Side-chain changes in a nanobody modelled against a Bacillaceae SRPBCC family protein

Target sequence: MIRSKNVREIECYTFENEIEADIQLVFECLNDDEHVLKWNSLIIENISEVPKDEIKVGSTYISRQKFEKKVFEAKATYTKYTPPYKVAVETDTKEGISRTEYTLKEFDEGTILQVRVTLLPSNWYYKILTNLMKWSFKFIYDDQFKSFIDYVYDVQYERDVRG

Starting nanobody (VHH) sequence: QVQLVESGGGSVQAGGSLRLSCAASGQTSSIIFMGWFRQAPGKEREGVAALFRGDGTTYYADSVKGRFTVSLDNAKNTVYLQMNSLKPEDTALYYCAAPRLVVAAAGGVSFYDYWGQGTQVTVSA

Structure prediction before any mutation:
């Protein structure tokens, strides 16, 4: 994979929110497929060749995703992995190199989740398109992370009731 | 689903004009950006012009600025490409595209593009 020196990364989305849940629970919901498949409506399955406890920088997985009755696959590579604090992945696509970084920080009443999504566009068309679509990114990602936060609270409630 | 149908291609002498049309049908309410691409034999497909439906902002490749104009008829869901002062290097198969944003929280940003069949433009010296 070769990146063009003449193209700058575009910041597609940023998010920061306080979640009133323990950092281990938030990270578990964000990173474990049994949870991800429940809160993220686009992901059908994630296929990894390594066990969860062997994930490291450079590990890869295939994410199978559904949109408008079509299924597509994306190969993701971990570029940062320091549980429960940081996970970053990148995907090489026809649009360019897309990167997603999650940062989790503890605070007195829970967890601060920070999300940063970028694209290094492969050509001028995707550069323009990506910049124009920023409000669409915000709408879509805000909805996904609202669902994520709701899911975290559902799991927390279920665990409190059982235990 | 969205279908895109291009029309208006043909042969013209240098200095001439052509107008391409791209009609969108199906679930078009989700299309917010429409663009034109072209591909000459032996070359990679390149972006030519694009239009953002939200505010009507238009974009052009440097090679066509001042000669090509993209416009939209929202009532017909049709984007047009007016090509003036055509040059032999404009010879290509012209495609309409309408990207849909596909967002994978773990995998980053991707687009699912709808494409038309293409319409041939040939400009003779």
């Amino acid at each position: 994979m070769i990146r063009s020196k003449n193209v700058r990364e575009i910041e597609c989305y940023t998010f920061e929110n306080e979640i009133e849940a323990d950092i281990q629970l938030v990270f578990e919901c964000l990173n474990d497929d049994e949870h991800v498949l429940k809160w993220n409506s686009l992901i059908i399955e994630n296929i990894s060749e390594v066990p969860k406890d062997e994930i490291k920088v450079g590990s890869t997985y295939i994410s199978r995703q559904k949109f408008e009755k079509k299924v597509f696959e994306a190969k993701a590579t971990y570029t940062k992995y320091t549980p429960p604090y940081k996970v970053a992945v990148e995907t090489d696509t026809k649009e360019g190199i897309s990167r997603t970084e999650y940062t989790l920080k503890e605070f007195d009443e829970g967890t601060i989740l920070q999300v940063r999504v970028t694209l290094l566009p492969s050509n001028w068309y995707y550069k323009i398109l990506t910049n124009l679509m920023k409000w669409s990114f915000k709408f879509i990602y805000d909805d996904q992370f609202k669902s994520f936060i709701d899911y975290v609270y559902d799991v927390q409630y279920e665990r409190d009731v059982r235990g | 689903q969205v279908q895109l149908v291009e029309s208006g291609g043909g042969s013209v002498q240098a200095g001439g004009s052509l107008r391409l049309s791209c009609a969108a049908s199906g679930q078009t309410s989700s299309i917010i950006f429409m663009g034109w691409f072209r591909q000459a034999p032996g070359k990679e497909r390149e972006g030519v012009a694009a239009l953002f439906r939200g505010d009507g902002t238009t974009y052009y490749a440097d090679s066509v600025k001042g000669r090509f104009t993209v416009s939209l008829d929202n009532a017909k869901n049709t984007v047009y490409l007016q090509m003036n002062s055509l040059k032999p290097e404009d010879t290509a198969l012209y495609y309409c595209a309408a990207p849909r944003l596909v967002v994978a929280a773990a995998g980053g940003v991707s687009f699912y593009d709808y494409w038309g069949q293409g319409t041939q433009v040939t400009v003779s010296a």

The site on the target combined strand residues such as Gln65, Phe67, Thr91 and Thr100, helical residues from Trp124 to Phe145, and loop residues including Glu68 and Glu95. Both chains were numbered sequentially, without an antibody scheme. All structures and outcomes were computed predictions, untested by experiment. Each variant was compared with the template, the best design up to that point, initially the starting nanobody.

Variant 1. Changing leucine 101 to asparagine in CDR3 was predicted to be neutral. Neither this variant nor the starting design could be placed reliably on the target, so no contacts could be compared. The template was kept.

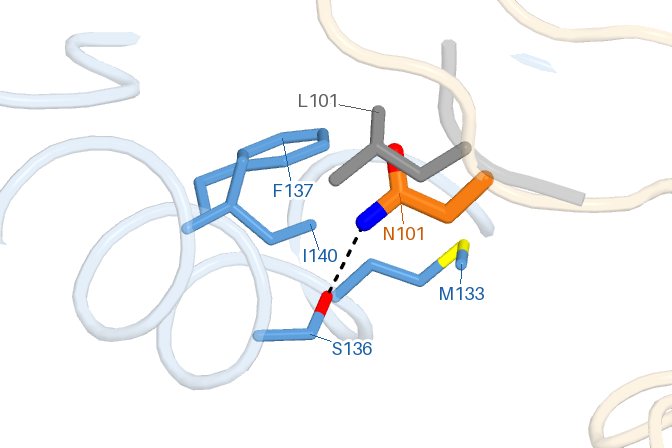
Leucine 101 to asparagine, with the old side chain in gray, the new one in orange and target Met133, Ser136, Phe137 and Ile140 in blue. In every panel, a dashed line is a polar contact in that particular model; the text counts only contacts that most of the models share.

Variant 2. Changing glycine 107 to serine in CDR3 gave a large predicted gain. A defined complex emerged, with the serine hydrogen-bonded to target Gln65 and, through its backbone, to target Thr91. A small polar side chain may have anchored the loop against these polar strand residues. This variant became the template.

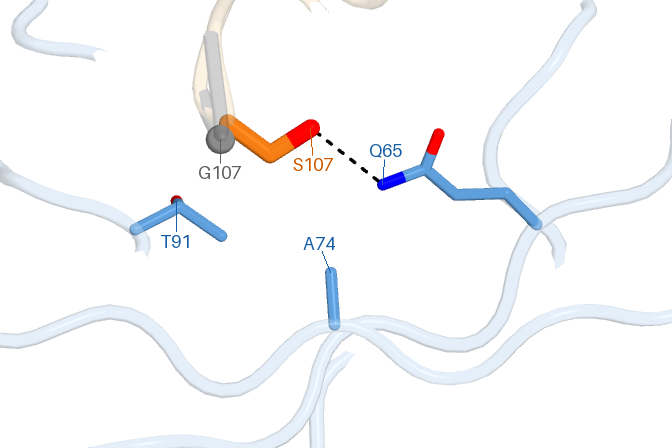
Glycine 107 to serine, with target Gln65, Ala74 and Thr91.

Variant 3. Tyrosine 59 to tryptophan in CDR2, with phenylalanine 111 to glycine and aspartate 113 to glutamine in CDR3, was expected to hurt binding greatly. Binder Tyr59 had contacted target Trp124 and Ile128, Phe111 had lain against target Tyr126, Leu129 and Thr130, and Asp113 had formed a salt bridge with target Lys94. No reliable placement remained. Losing the ring or the charge could have been responsible, but neither was isolated.

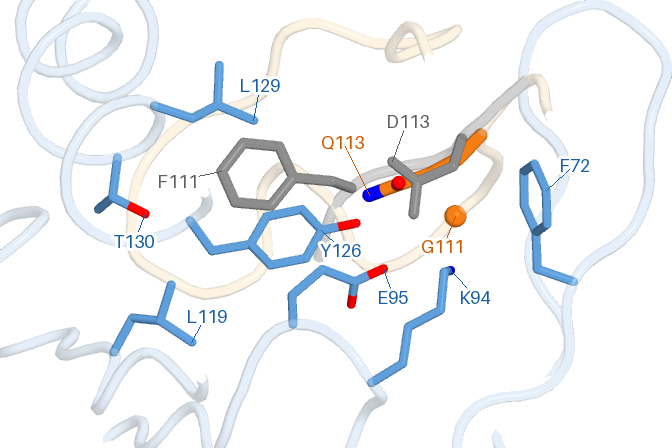
Phenylalanine 111 to glycine and aspartate 113 to glutamine, overlaid on the template's pose, with target Lys94, Tyr126, Leu129 and Thr130.

Variant 4. With alanine 97 to tyrosine and phenylalanine 111 to tyrosine, both in CDR3, computed binding went down. Binder Tyr111 added a hydrogen bond to target Thr130. Tyr97 pressed against target Tyr125, which the alanine had only grazed, while binder Phe33 and Ala50 lost that contact. The new bulk may have displaced useful packing.

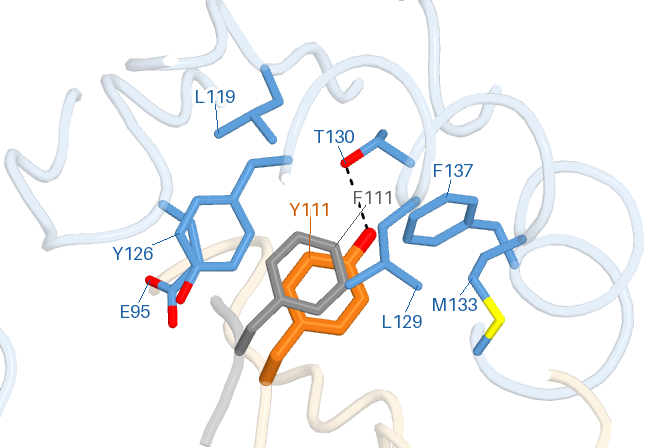
Phenylalanine 111 to tyrosine, with target Glu95, Tyr126, Leu129, Thr130 and Met133.

Variant 5. Valine 102 to arginine and alanine 106 to glycine, both in CDR3, were together predicted to be beneficial. The arginine kept valine's contact with target Phe67 and also reached target Phe72. Binder residue 106, previously in marginal contact, formed a backbone hydrogen bond to target Tyr102. Both changes were carried into the new template.

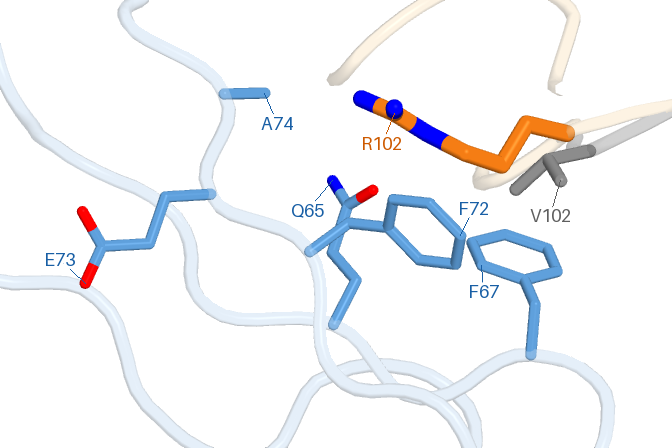
Valine 102 to arginine, with target Gln65, Phe67 and Phe72.

Variant 6. Three CDR3 changes, leucine 101 to alanine, serine 107 to glycine and glycine 108 to phenylalanine, produced a large predicted loss. The complex became uncertain. Binder Leu101 had touched target Met133 and Phe137, Ser107 had bonded to target Gln65, and the Gly108 backbone to target Thr100 and Tyr141. A ring may not have fitted so close to the target, although the serine was also gone.

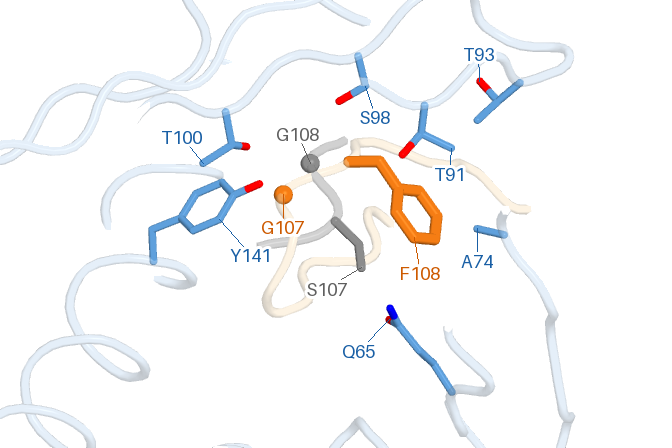
Serine 107 to glycine and glycine 108 to phenylalanine, with target Gln65, Thr91, Thr100 and Tyr141.

Variant 7. Reverting arginine 102 to valine was predicted to diminish binding sharply. Valine still touched target Phe67 and Phe72, so local contacts did not explain the result, though binder Val109 lost target Tyr141. The reversion showed that arginine mattered in this template, perhaps because its long, flat-tipped side chain suited aromatic faces.

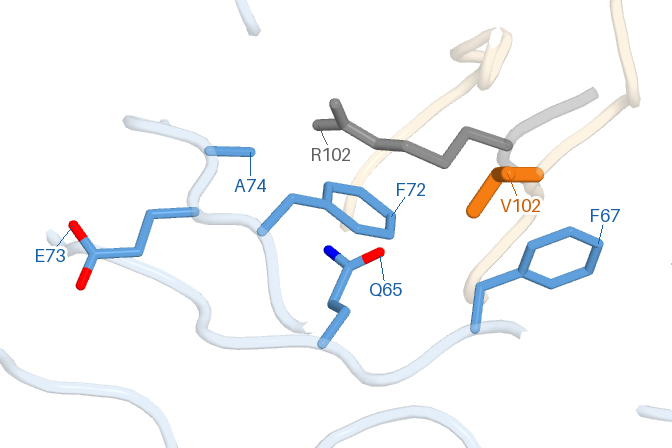
Arginine 102 to valine, with target Gln65, Phe67 and Phe72.

Variant 8. Computed binding fell steeply with tyrosine 59 to tryptophan and glycine 108 to leucine. The model no longer settled on an arrangement. Tryptophan might have disturbed packing on target Ile128, or leucine might have pushed the binder backbone away from target Thr100 and Tyr141.

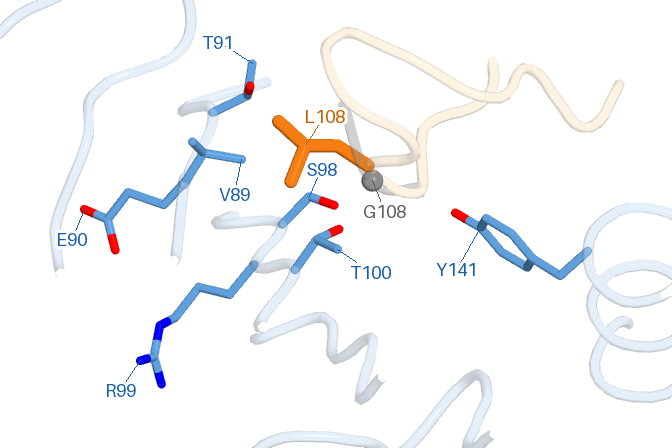
Glycine 108 to leucine, with target Thr91, Ser98, Thr100 and Tyr141.

Variant 9. Methionine 34 to isoleucine in CDR1, with proline 99 to leucine and tyrosine 114 to aspartate in CDR3, was predicted to be strongly deleterious. No dependable complex was obtained. Binder Met34 had only brushed the target, whereas Pro99 had rested on target Tyr125 and Leu129, and Tyr114 had hydrogen-bonded to target Glu68. Losing proline's rigidity or placing an acid near that glutamate could each have contributed.

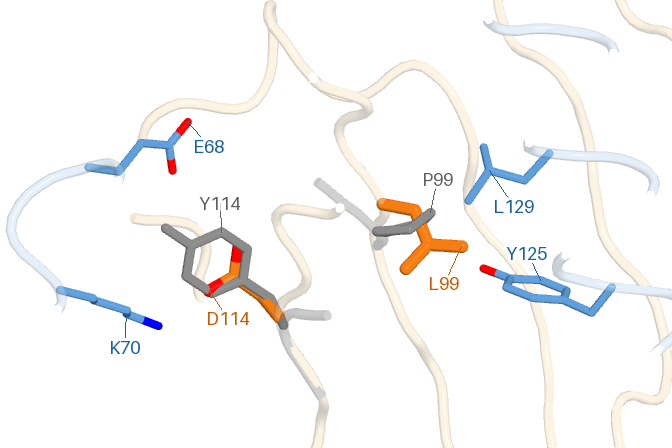
Proline 99 to leucine and tyrosine 114 to aspartate, overlaid on the template's pose, with target Glu68, Tyr125 and Leu129.

Variant 10. Reverting serine 107 to glycine alone was expected to hurt considerably. The bonds to target Gln65 and Thr91 disappeared, and the glycine backbone instead met target Thr100 and Tyr141, the partners of binder Gly108 in the template. This suggested that serine held the loop in register.

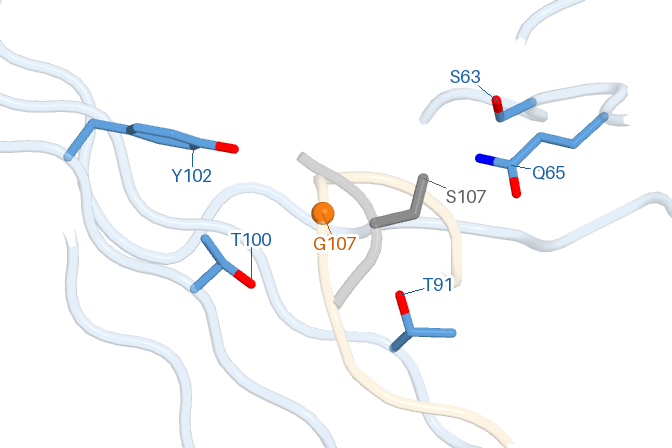
Serine 107 to glycine, with target Gln65, Thr91, Thr100 and Tyr102.

Variant 11. A large predicted loss followed tyrosine 59 to phenylalanine, glycine 106 to proline and glycine 108 to aspartate. The nanobody's position became unresolved. Both binder glycines had made backbone hydrogen bonds to the target. Proline lacks an amide hydrogen and restricts the backbone, and aspartate is costly to bury, so either may have disrupted this stretch.

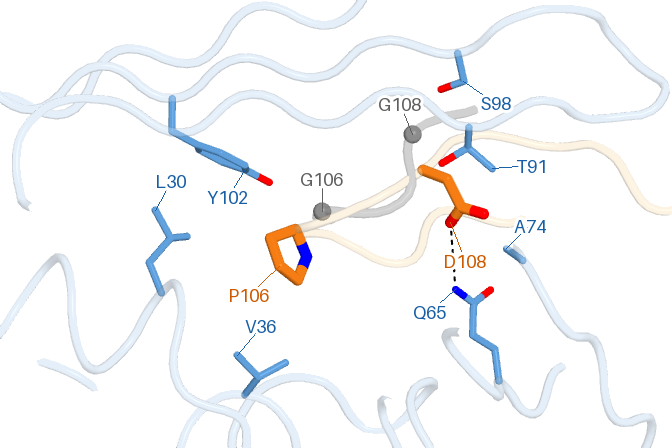
Glycine 106 to proline and glycine 108 to aspartate, with target Gln65, Thr91, Ser98 and Tyr102.

Variant 12. Arginine 100 to threonine with arginine 102 to leucine, both in CDR3, was predicted to diminish binding greatly. The threonine touched target Phe67 but could not replace the salt bridge to target Glu68. Leucine kept the contacts with target Phe67 and Phe72, yet as in variant 7, hydrophobic contact alone appeared insufficient.

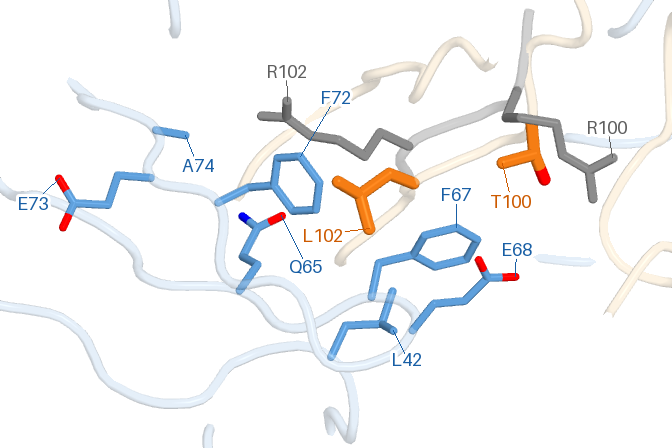
Arginine 100 to threonine and arginine 102 to leucine, with target Phe67, Glu68 and Phe72.

Variant 13. Phenylalanine 111 to tryptophan was predicted to be highly deleterious. The larger ring lost target Leu119 and reached target Met133 and Phe137, the partners of binder Leu101, which in turn lost Met133. The two binder side chains may have competed for space.

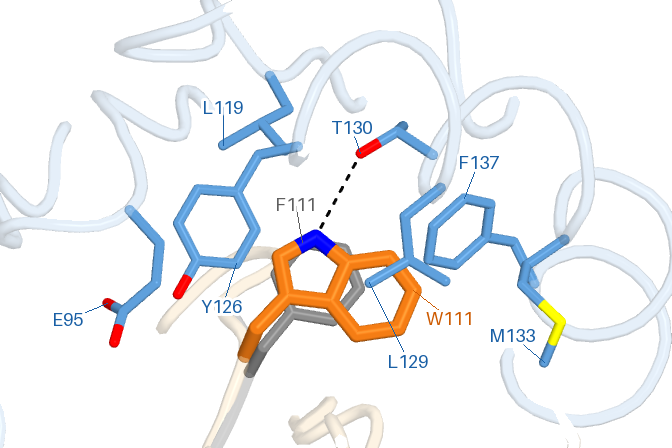
Phenylalanine 111 to tryptophan, with target Leu119, Leu129, Met133 and Phe137.

Variant 14. Leucine 101 to alanine, valine 103 to alanine and phenylalanine 111 to tryptophan, all in CDR3, were predicted to boost binding greatly. Binder Ala101 gave up target Met133, and Ala103 gave up target Phe137 while keeping Ile140, Tyr141 and a backbone bond to Gln144. Trp111 covered both Met133 and Phe137 and hydrogen-bonded to target Thr130. Given variant 13, the smaller neighbours probably made room for the indole, although the alanine pair was not tested without it. This variant became the template.

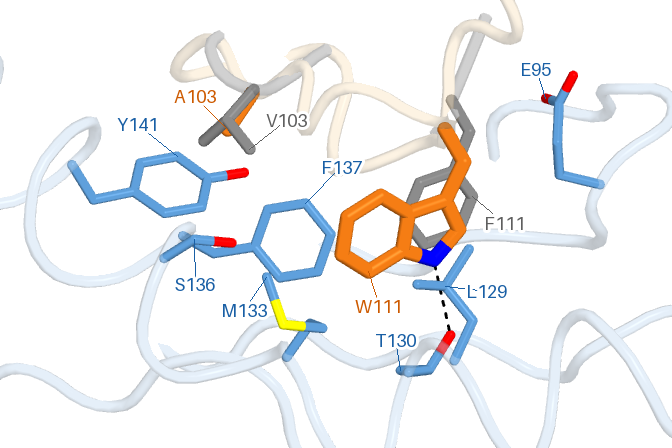
Valine 103 to alanine and phenylalanine 111 to tryptophan, with target Thr130, Met133, Phe137 and Tyr141.

Variant 15. With alanine 105 to leucine and glycine 108 to asparagine in CDR3, computed binding dropped markedly. Leucine extended alanine's packing on target Trp39 and Phe145 to target Tyr102 and Tyr141. Asparagine bonded to target Gln65, but glycine's backbone bonds were lost, and binder Val109 left target Cys12 and Leu119. The added bulk apparently unseated the loop.

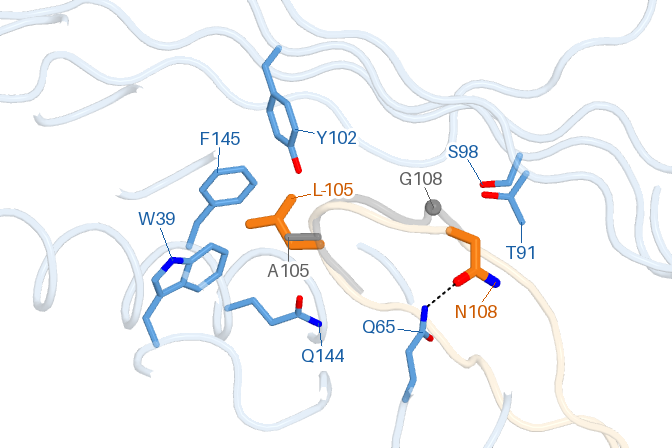
Alanine 105 to leucine and glycine 108 to asparagine, with target Trp39, Gln65, Thr91 and Phe145.

Variant 16. Phenylalanine 33 to serine in CDR1, alanine 105 to serine and glycine 108 to alanine together gave a large predicted loss. The docking became uncertain. Binder Phe33 had spanned target Tyr125, Ile128, Leu129 and Leu132, and Ala105 had faced aromatic rings. Serine probably suited neither hydrophobic patch, although the methyl added at 108 could also have been responsible.

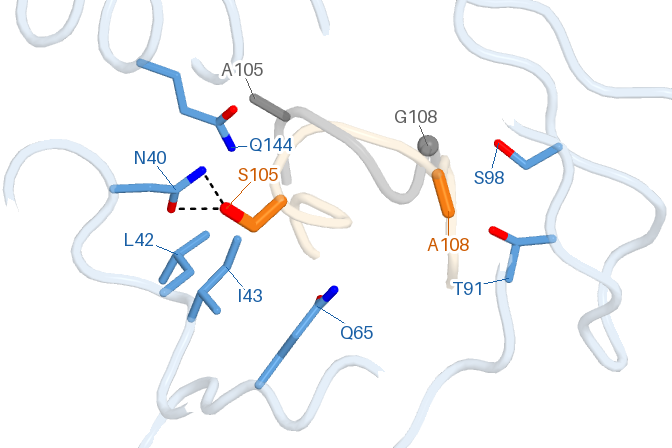
Alanine 105 to serine and glycine 108 to alanine, with target Asn40, Gln65, Thr91 and Gln144.

The best design was variant 14, with a confidently modelled interface and far better predicted binding than the start. It carried the new residues Ala101, Arg102, Ala103, Gly106, Ser107 and Trp111.

Final sequence: QVQLVESGGGSVQAGGSLRLSCAASGQTSSIIFMGWFRQAPGKEREGVAALFRGDGTTYYADSVKGRFTVSLDNAKNTVYLQMNSLKPEDTALYYCAAPRARAAAGSGVSWYDYWGQGTQVTVSA

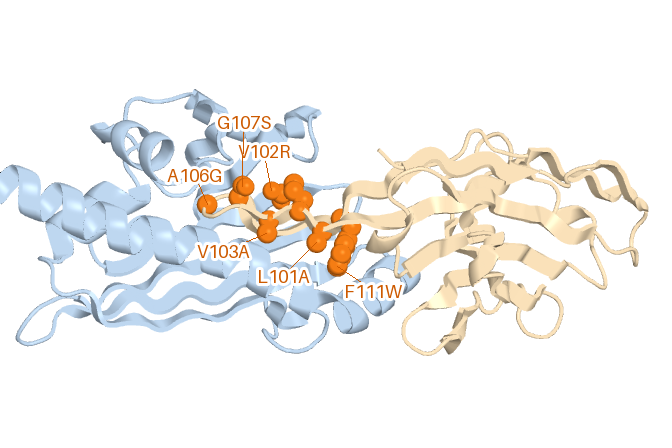
The final complex, with the target in pale blue, the binder in pale orange and side chains that differ from the start as orange spheres.

Overall, the predictions favored an interface carried by CDR3, with small residues from 103 to 108 letting its backbone bond to the target. Single changes supported serine at binder position 107, for target Gln65, and arginine at 102, over target Phe67 and Phe72. Tryptophan at 111 was favored against target Met133 and Phe137 only alongside alanines at 101 and 103. The modelled contacts also argued for keeping binder Arg100 opposite target Glu68, Val109 among hydrophobic residues, and Phe33 and Tyr59 on the helix around target Ile128. Added bulk at 105 and any side chain at 108 appeared best avoided, although those changes were only tested in combination.